Side-chain changes in a nanobody designed against FabZ

A tryptophan on a helix is the most distinctive residue of the site studied here, on the 3-hydroxyacyl-[acyl-carrier-protein] dehydratase FabZ from Actinomycetes. The site also takes in a short helix near the amino terminus and neighbouring loops and strands. All structures, and the effect of every change, were computed rather than measured.

The target sequence was: MMTASAIKATLPHRFPMLLVDRVVELVPGERLTALKAVTCNEPWYRDVPDGAPEDAYGYPPVLLVESWCQAAGVLAAWDTPNPDVLSGQVMLFGGISGVRFHDQVLPGDVLEHRVRLIRALTDTVIFEGETLADGRTVVEIGRVVMATRPASELAAGGPVQAMSAG

The starting nanobody (VHH) was: QVQLQESGGGLVQPGGSLRLSCAASGSLSSISIMGWYRQTPGNQRELVATIFSDGFTLYADSLKGRFTISRENAENTVYLQMNSLKPEDTAIYYCKYSYFARGGIRYSYWGQGTQVTVSS

This is the structural model for those sequences.
Amino acid sequence: MMTASAIKATLPHRFPMLLVDRVVELVPGERLTALKAVTCNEPWYRDVPDGAPEDAYGYPPVLLVESWCQAAGVLAAWDTPNPDVLSGQVMLFGGISGVRFHDQVLPGDVLEHRVRLIRALTDTVIFEGETLADGRTVVEIGRVVMATRPASELAAGGPVQAMSAG
Amino acid sequence: QVQLQESGGGLVQPGGSLRLSCAASGSLSSISIMGWYRQTPGNQRELVATIFSDGFTLYADSLKGRFTISRENAENTVYLQMNSLKPEDTAIYYCKYSYFARGGIRYSYWGQGTQVTVSS
Repeated sequence: MMTASAIKATLPHRFPMLLVDRVVELVPGERLTALKAVTCNEPWYRDVPDGAPEDAYGYPPVLLVESWCQAAGVLAAWDTPNPDVLSGQVMLFGGISGVRFHDQVLPGDVLEHRVRLIRALTDTVIFEGETLADGRTVVEIGRVVMATRPASELAAGGPVQAMSAG
Repeated sequence: QVQLQESGGGLVQPGGSLRLSCAASGSLSSISIMGWYRQTPGNQRELVATIFSDGFTLYADSLKGRFTISRENAENTVYLQMNSLKPEDTAIYYCKYSYFARGGIRYSYWGQGTQVTVSS
């Protein structure tokens, strides 16, 4: 089980955008299961008025997907070591498709992100999976593409382009 | 810049033990990952074990139970205790140090490698 400190060593995200709390299963090159607790004390709820109905506390769908993508980023860190990269590397989001939302997420839910590696190329990884809450699927994700690039290419003004799954 | 000093490799008979060590120095991070990888000629480096600054460990499935990774954060040193060694454990063993810097950039540093040879 990876806890917050280990996750922060694997991901660059920090408060308030670190949206993975624990990794409960990690099989390098294959799959990962991660948890995110949803609480009333999330920044996205700051403007929900007193007396609002329960569905006003729906976890924002874009952040649900972001949380899943961060879990995928943890799995991506363990695919293949590259001894030749000395200038530093960044992981960039290349694209997403096949997203289906099935249910609302509310405070008190614990998200279980399930991530599976579909394909690993030299500098590109492709994932699929889903998120569950209380045993029920809340979102399915058909495909996410992530790319690893040398940090020097960003400093040199090189283009960053999404890779489209064909 | 991070420098890694590996030691502890050598020749050992099957069933024997070795303890590898790797000391990190330079511009170190309080949140870091250290680990051991190994490489045979013509193959990619493969994970042996990793350990995080908080003590979380990850092992290659085939090596769990025979190898133990440990870390002394005050000395920035990682150890790999290798027991019940087999000829197939023969490889160059590399220490790795990794952390995130400003801007979301991950830096990784490798040692020069230490040879482990298991033969009768």

Residues are numbered sequentially along each chain, without an antibody numbering scheme. In the starting complex, the binder's CDR1 and CDR2 lay against target W78 and the amino-terminal helix, while CDR3 reached target A9 to P12 and S87 to V90. Each round changed the binder and compared it with the best design so far, called the reference.

Round 1 tested Y107K in CDR3, where the tyrosine had packed against target S87 and G88. According to the model, the change probably lowered affinity. The variant could not be placed reliably on the target. A flat ring may cover this loop of small residues better than a flexible, charged lysine.

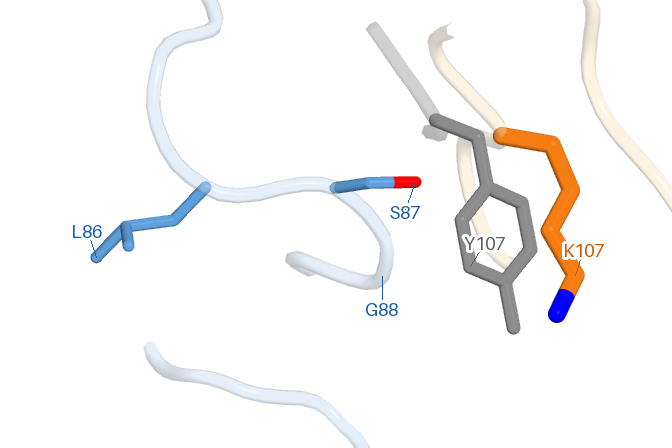
Y107K beside target L86, S87 and G88, with the old side chain in gray, the new one in orange and target residues in blue. Throughout, dashed lines are the polar contacts of just the one model drawn; some don't hold up in repeat predictions, and the text doesn't count them.

Round 2 tested I31N+S98V. In CDR1, I31 had rested on target K8 and A9, whereas S98 in CDR3 had no persistent contact. Compared with the reference, the variant showed a predicted loss of affinity. Its position was uncertain, and although a polar asparagine may suit the methyl group of A9 poorly, either change could have been responsible.

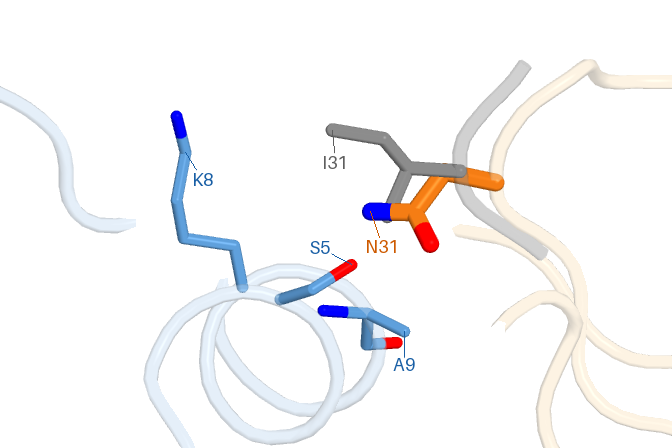
I31N beside target S5, K8 and A9.

Round 3 tested D54V in CDR2. The aspartate had packed against target S5 and hydrogen-bonded to T3 and the backbone of A6. Interaction with the target was expected to be about the same. Valine lay against S5 and A6, while binder Y109 gained target L86 and binder I33 lost target W78. Nonpolar contact apparently made up for the missing hydrogen bonds.

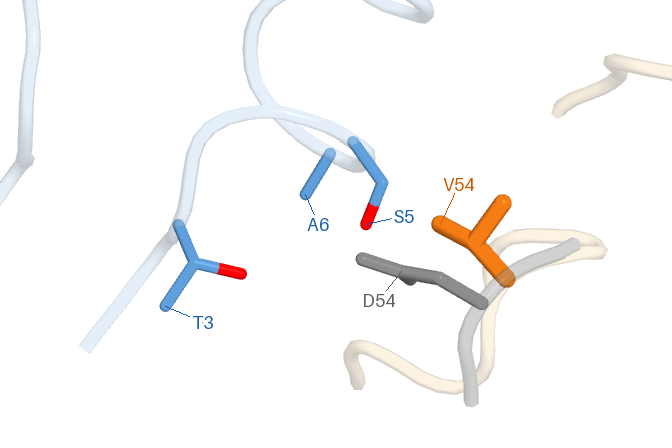
D54V beside target T3, S5 and A6.

Round 4 tested T50V+F56Y in CDR2, where T50 had touched target W78 and F56 had covered target M1, M2 and A6. By the model's estimate, the pair probably raised affinity, and it became the reference. Both new residues kept the same partners. Valine replaces a hydroxyl with a methyl, which may suit the tryptophan ring, and tyrosine keeps an aromatic face for the methionines, but neither change could be credited alone.

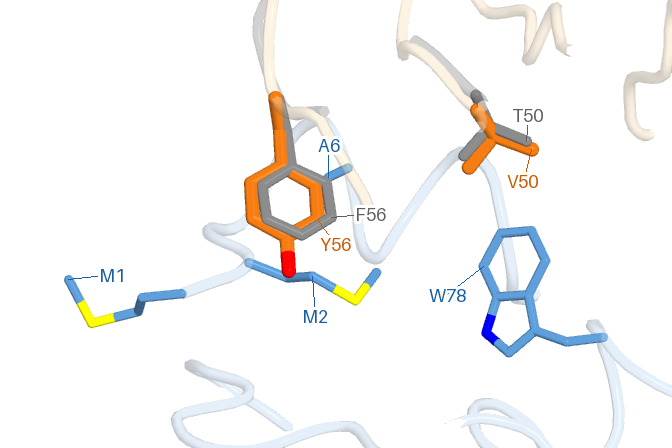
T50V+F56Y beside target M1, M2, A6 and W78.

Round 5 tested Y56I, replacing the ring that lay on target M1, M2 and A6. Relative to the reference, the binder showed a large predicted loss of affinity. No dependable arrangement of the complex emerged, so the cause was unclear, though hydrophobicity alone appeared insufficient here.

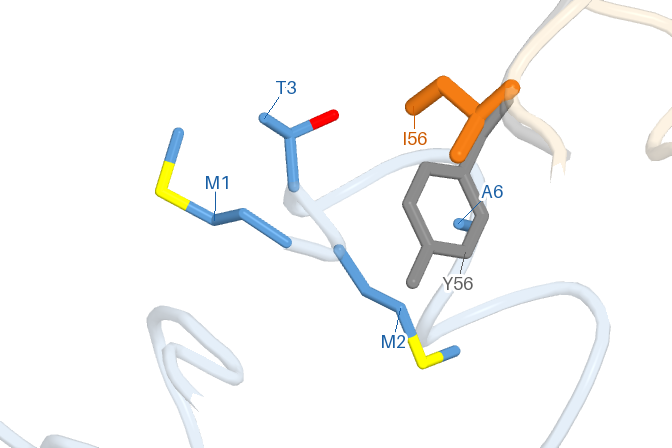
Y56I beside target M1, M2, T3 and A6.

Round 6 tested Y56W+G103V. Y56 had contacted target M1, M2 and A6, and G103 in CDR3 had only grazed target V90. Interaction was predicted to be strongly disfavoured. The binder's placement was again uncertain. The larger ring may have been crowded, or valine may have restricted a loop shape that glycine allowed.

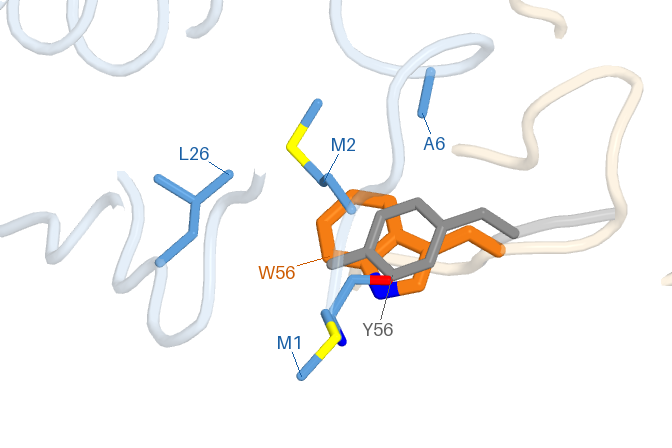
Y56W beside target M1, M2, A6 and L26.

Round 7 tested Y56T at the same patch of target M1, M2 and A6. In the model, the change probably left affinity about the same, and tyrosine was retained. Threonine reached M2 and A6 but not M1, so a ring seemed dispensable. The contacts did not explain why it fared so much better than isoleucine, which is also branched.

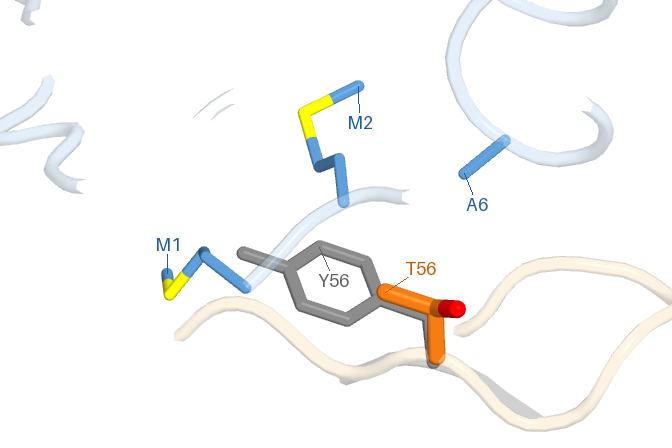
Y56T beside target M1, M2 and A6.

Round 8 tested V50T+G104A. V50 had packed against target W78, and G104 in CDR3 had brushed target P12, Q89 and V90. Against the reference, the variant showed a computed loss of affinity. Threonine still met W78 and alanine settled on P12, but binder L58 lost target P28. The result was consistent with a preference for valine at 50, although the alanine could equally have been the cause.

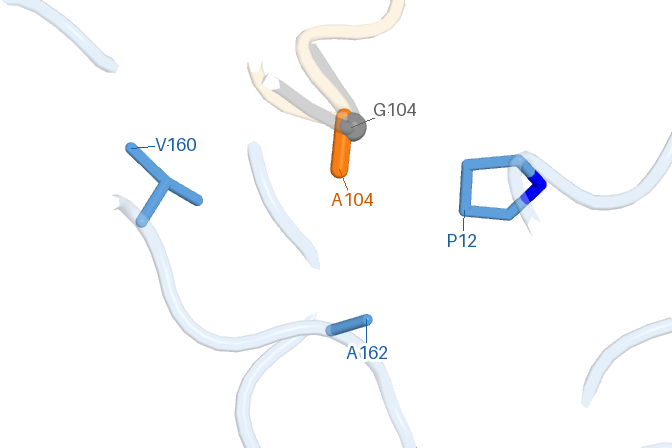
G104A beside target P12, V160 and A162.

Round 9 tested L58R in CDR2, where leucine had sat among target L26, P28 and W78. Interaction was expected to be heavily disfavoured. The model gave no trustworthy complex, plausibly because this nonpolar patch offered nothing to offset the burial of a charge.

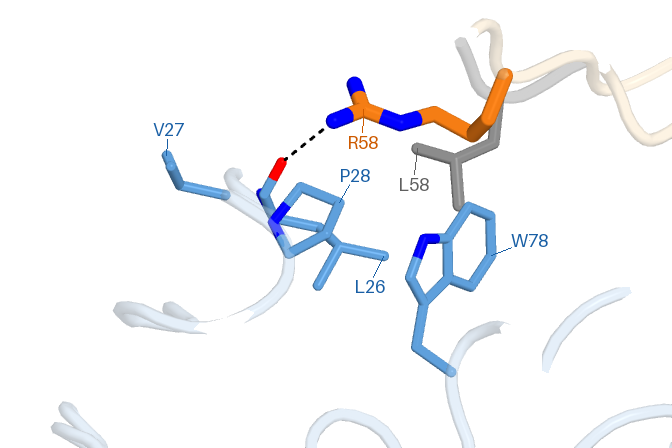
L58R beside target L26, V27, P28 and W78.

Round 10 tested F100R in CDR3. The phenylalanine had lain along target A9, T10, L11 and P12. According to the model, the change probably reduced affinity. Arginine packed against L11 and P12 and hydrogen-bonded to the L11 backbone, but came close to target R14. At target A9, binder R106 gained a backbone hydrogen bond and binder I33 lost contact. Repulsion from R14 may have outweighed the new bonds.

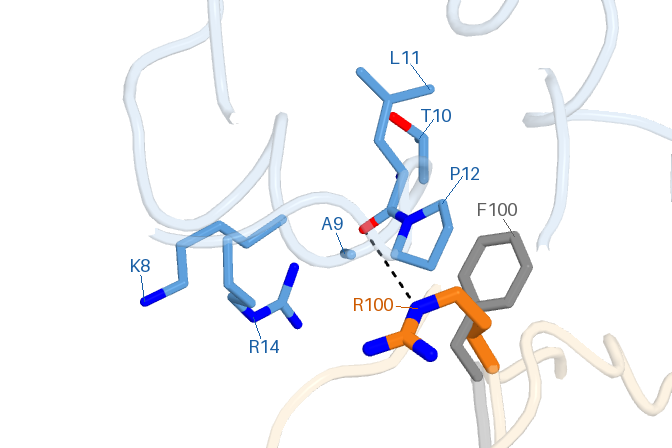
F100R beside target K8, A9, T10, L11, P12 and R14.

Round 11 tested F52L+Y56M in CDR2. F52 had contacted target M2, A6, A9, T10 and W78, and Y56 had covered M1, M2 and A6. Compared with the reference, the variant showed a large predicted drop in affinity. Leucine kept only A6 and A9, and methionine only M2. Binder I33 gained target T10 and binder D54 bonded to the A6 backbone, but these apparently could not offset the packing lost with both rings.

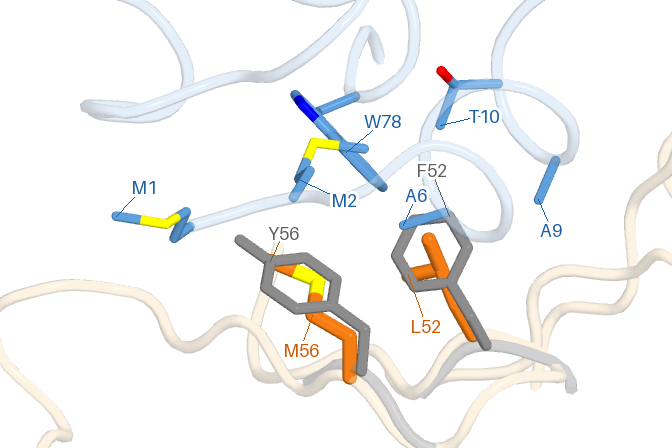
F52L+Y56M beside target M1, M2, A6, A9, T10 and W78.

Round 12 tested S108F in CDR3, where serine had made only a glancing contact with target V85. Interaction was predicted to be disfavoured. The ring reached target T80 and Q89, and binder I31 and Y37 gained target K8 and D79, respectively. However, binder I33 and F52 both left W78, and binder L47 left P28. The added bulk may have shifted the nanobody off its hydrophobic footing.

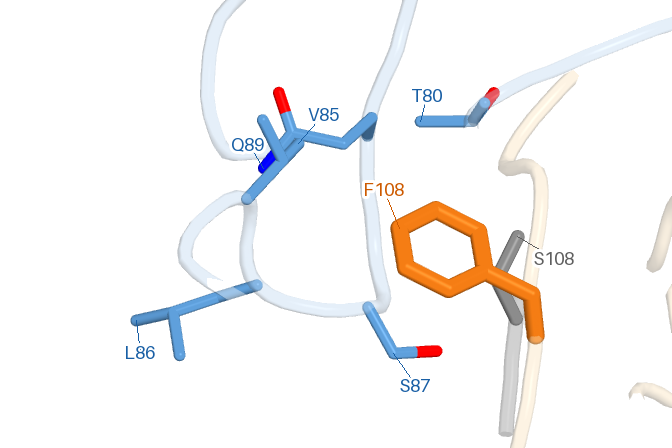
S108F beside target T80, V85, L86, S87 and Q89.

Round 13 tested D54M. In the current reference, the aspartate simply packed against target S5. By the model's estimate, the change probably increased affinity, and it was carried forward. Methionine lay against both S5 and A6. Valine had reached the same residues without benefit, so the longer, more flexible chain may have fitted the helix surface more closely.

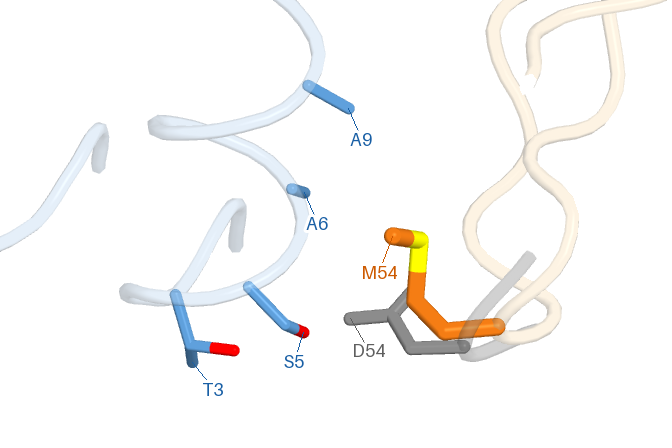
D54M beside target T3, S5, A6 and A9.

Round 14 tested F100Q, replacing the ring that ran along target A9 to P12. Relative to the reference, the binder showed a predicted gain in affinity and took its place. Glutamine kept L11 and P12, binder R106 gained a hydrogen bond to the A9 backbone, and binder F52 lost target M2. That bond had also appeared with arginine at 100, so glutamine may have offered the same advantage without a positive charge near target R14.

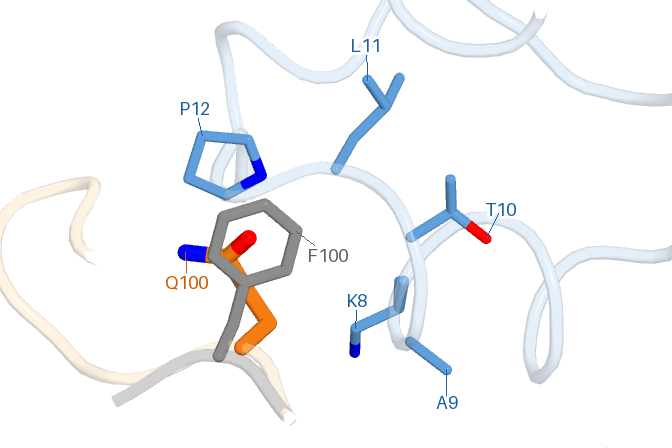
F100Q beside target K8, A9, T10, L11 and P12.

Round 15 tested Y107G, removing the side chain that covered target S87 and G88. Interaction was expected to be strongly disfavoured. The variant had no well-defined position on the target. Together with the lysine result, this suggested that the ring's packing mattered, although glycine may also have loosened CDR3.

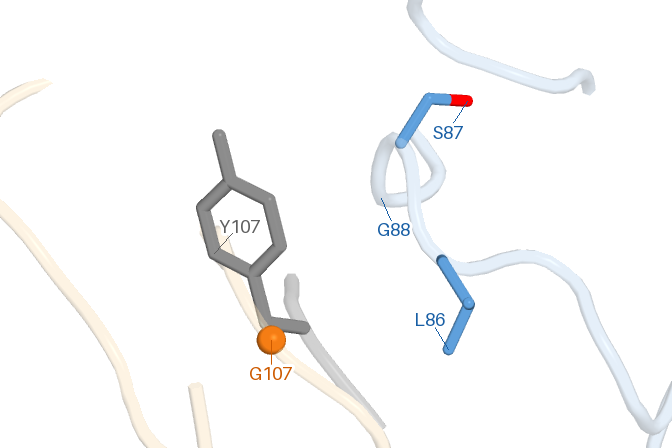
Y107G, laid onto the earlier design's pose, beside target L86, S87 and G88.

Round 16 tested R106S in CDR3. The arginine had hydrogen-bonded to the backbone of target A9 and T10, while its own backbone paired with that of target Q89. In the model, the change probably lowered affinity greatly. Serine kept only the Q89 bond, and binder I105 lost target V90, though binder Q100 picked up T10 and binder I33 picked up A9. Serine was presumably too short to reach the helix end, where free carbonyl groups tend to suit a positive hydrogen-bond donor.

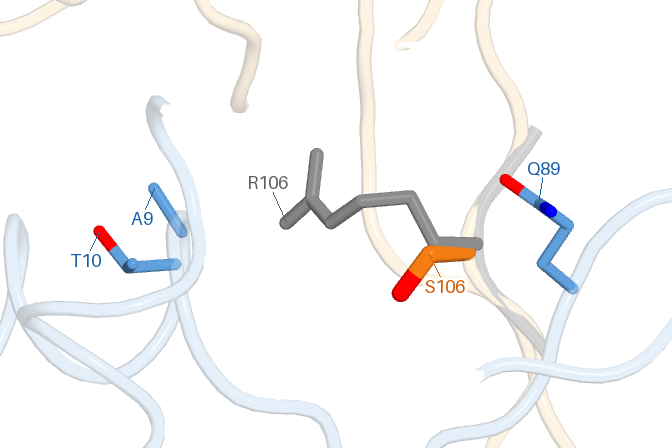
R106S beside target A9, T10 and Q89.

Round 17 tested L58T at the leucine nestled against target L26, P28 and W78. Against the reference, the variant showed a large computed loss of affinity. Threonine only skimmed L26 and P28, while binder I33 lost W78 and binder I105 lost V90. Taken with the arginine result, this suggested that the patch needed both bulk and nonpolar character.

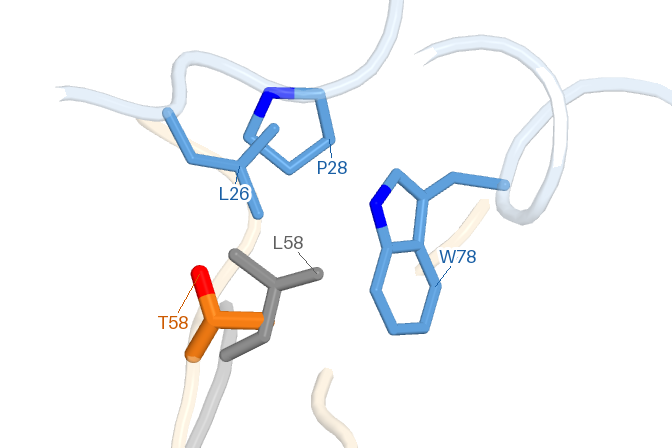
L58T beside target L26, P28 and W78.

Round 18 tested F52L alone, where the ring now touched target A6, A9 and W78. Interaction was predicted to be disfavoured. Leucine kept A6 and W78 but lost A9, and binder R106 lost its bond to the A9 backbone. The broader ring probably bridged the two target helices more fully.

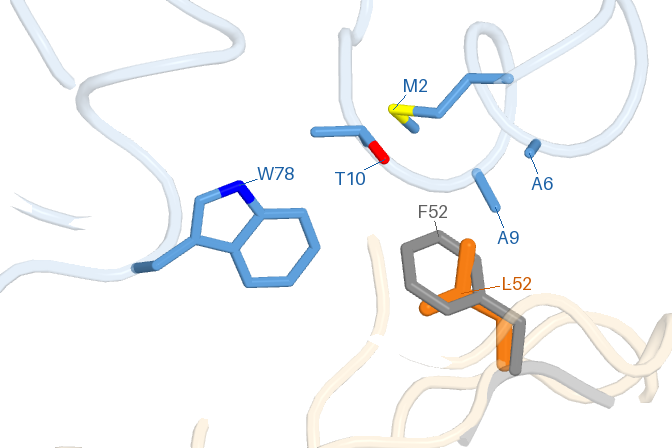
F52L beside target M2, A6, A9, T10 and W78.

The best design overall came from round 14 and carried T50V+D54M+F56Y+F100Q. Its interface was modelled with confidence, and its predicted binding was far better than that of the starting nanobody.

Its sequence was: QVQLQESGGGLVQPGGSLRLSCAASGSLSSISIMGWYRQTPGNQRELVAVIFSMGYTLYADSLKGRFTISRENAENTVYLQMNSLKPEDTAIYYCKYSYQARGGIRYSYWGQGTQVTVSS

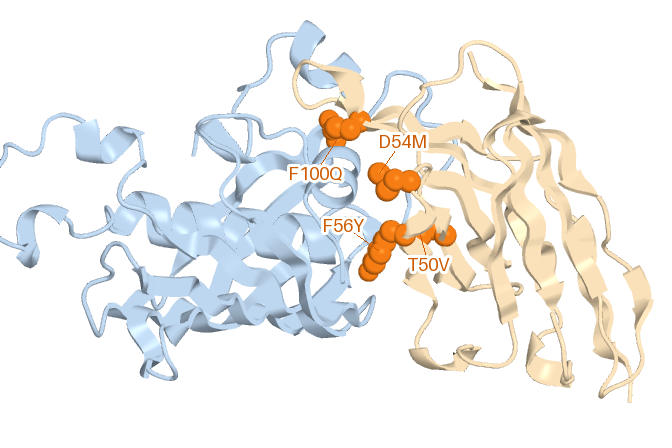
The whole final complex, with the target in pale blue, the binder in pale orange and side chains that differ from the start as orange spheres.

Overall, the predictions favoured a binder that surrounded target W78 with nonpolar side chains: leucine at 58, reaching L26 and P28, and phenylalanine at 52, reaching A6 and A9, with I33 and V50 alongside. Methionine was preferred at binder position 54, against target S5 and A6. Position 56, over the target's first methionines, accepted tyrosine or threonine, although V50 and Y56 had improved the design only as a pair. In CDR3, the predictions favoured arginine at 106 for the backbone of target A9 and T10, tyrosine at 107 over S87 and G88, and neutral, polar glutamine at 100 beside L11 and P12. They argued against positive charge at binder positions 58, 100 and 107, smaller side chains at 52, 58, 106 and 107, isoleucine at 56, and a bulky ring at 108, where new contacts came at the expense of those with W78.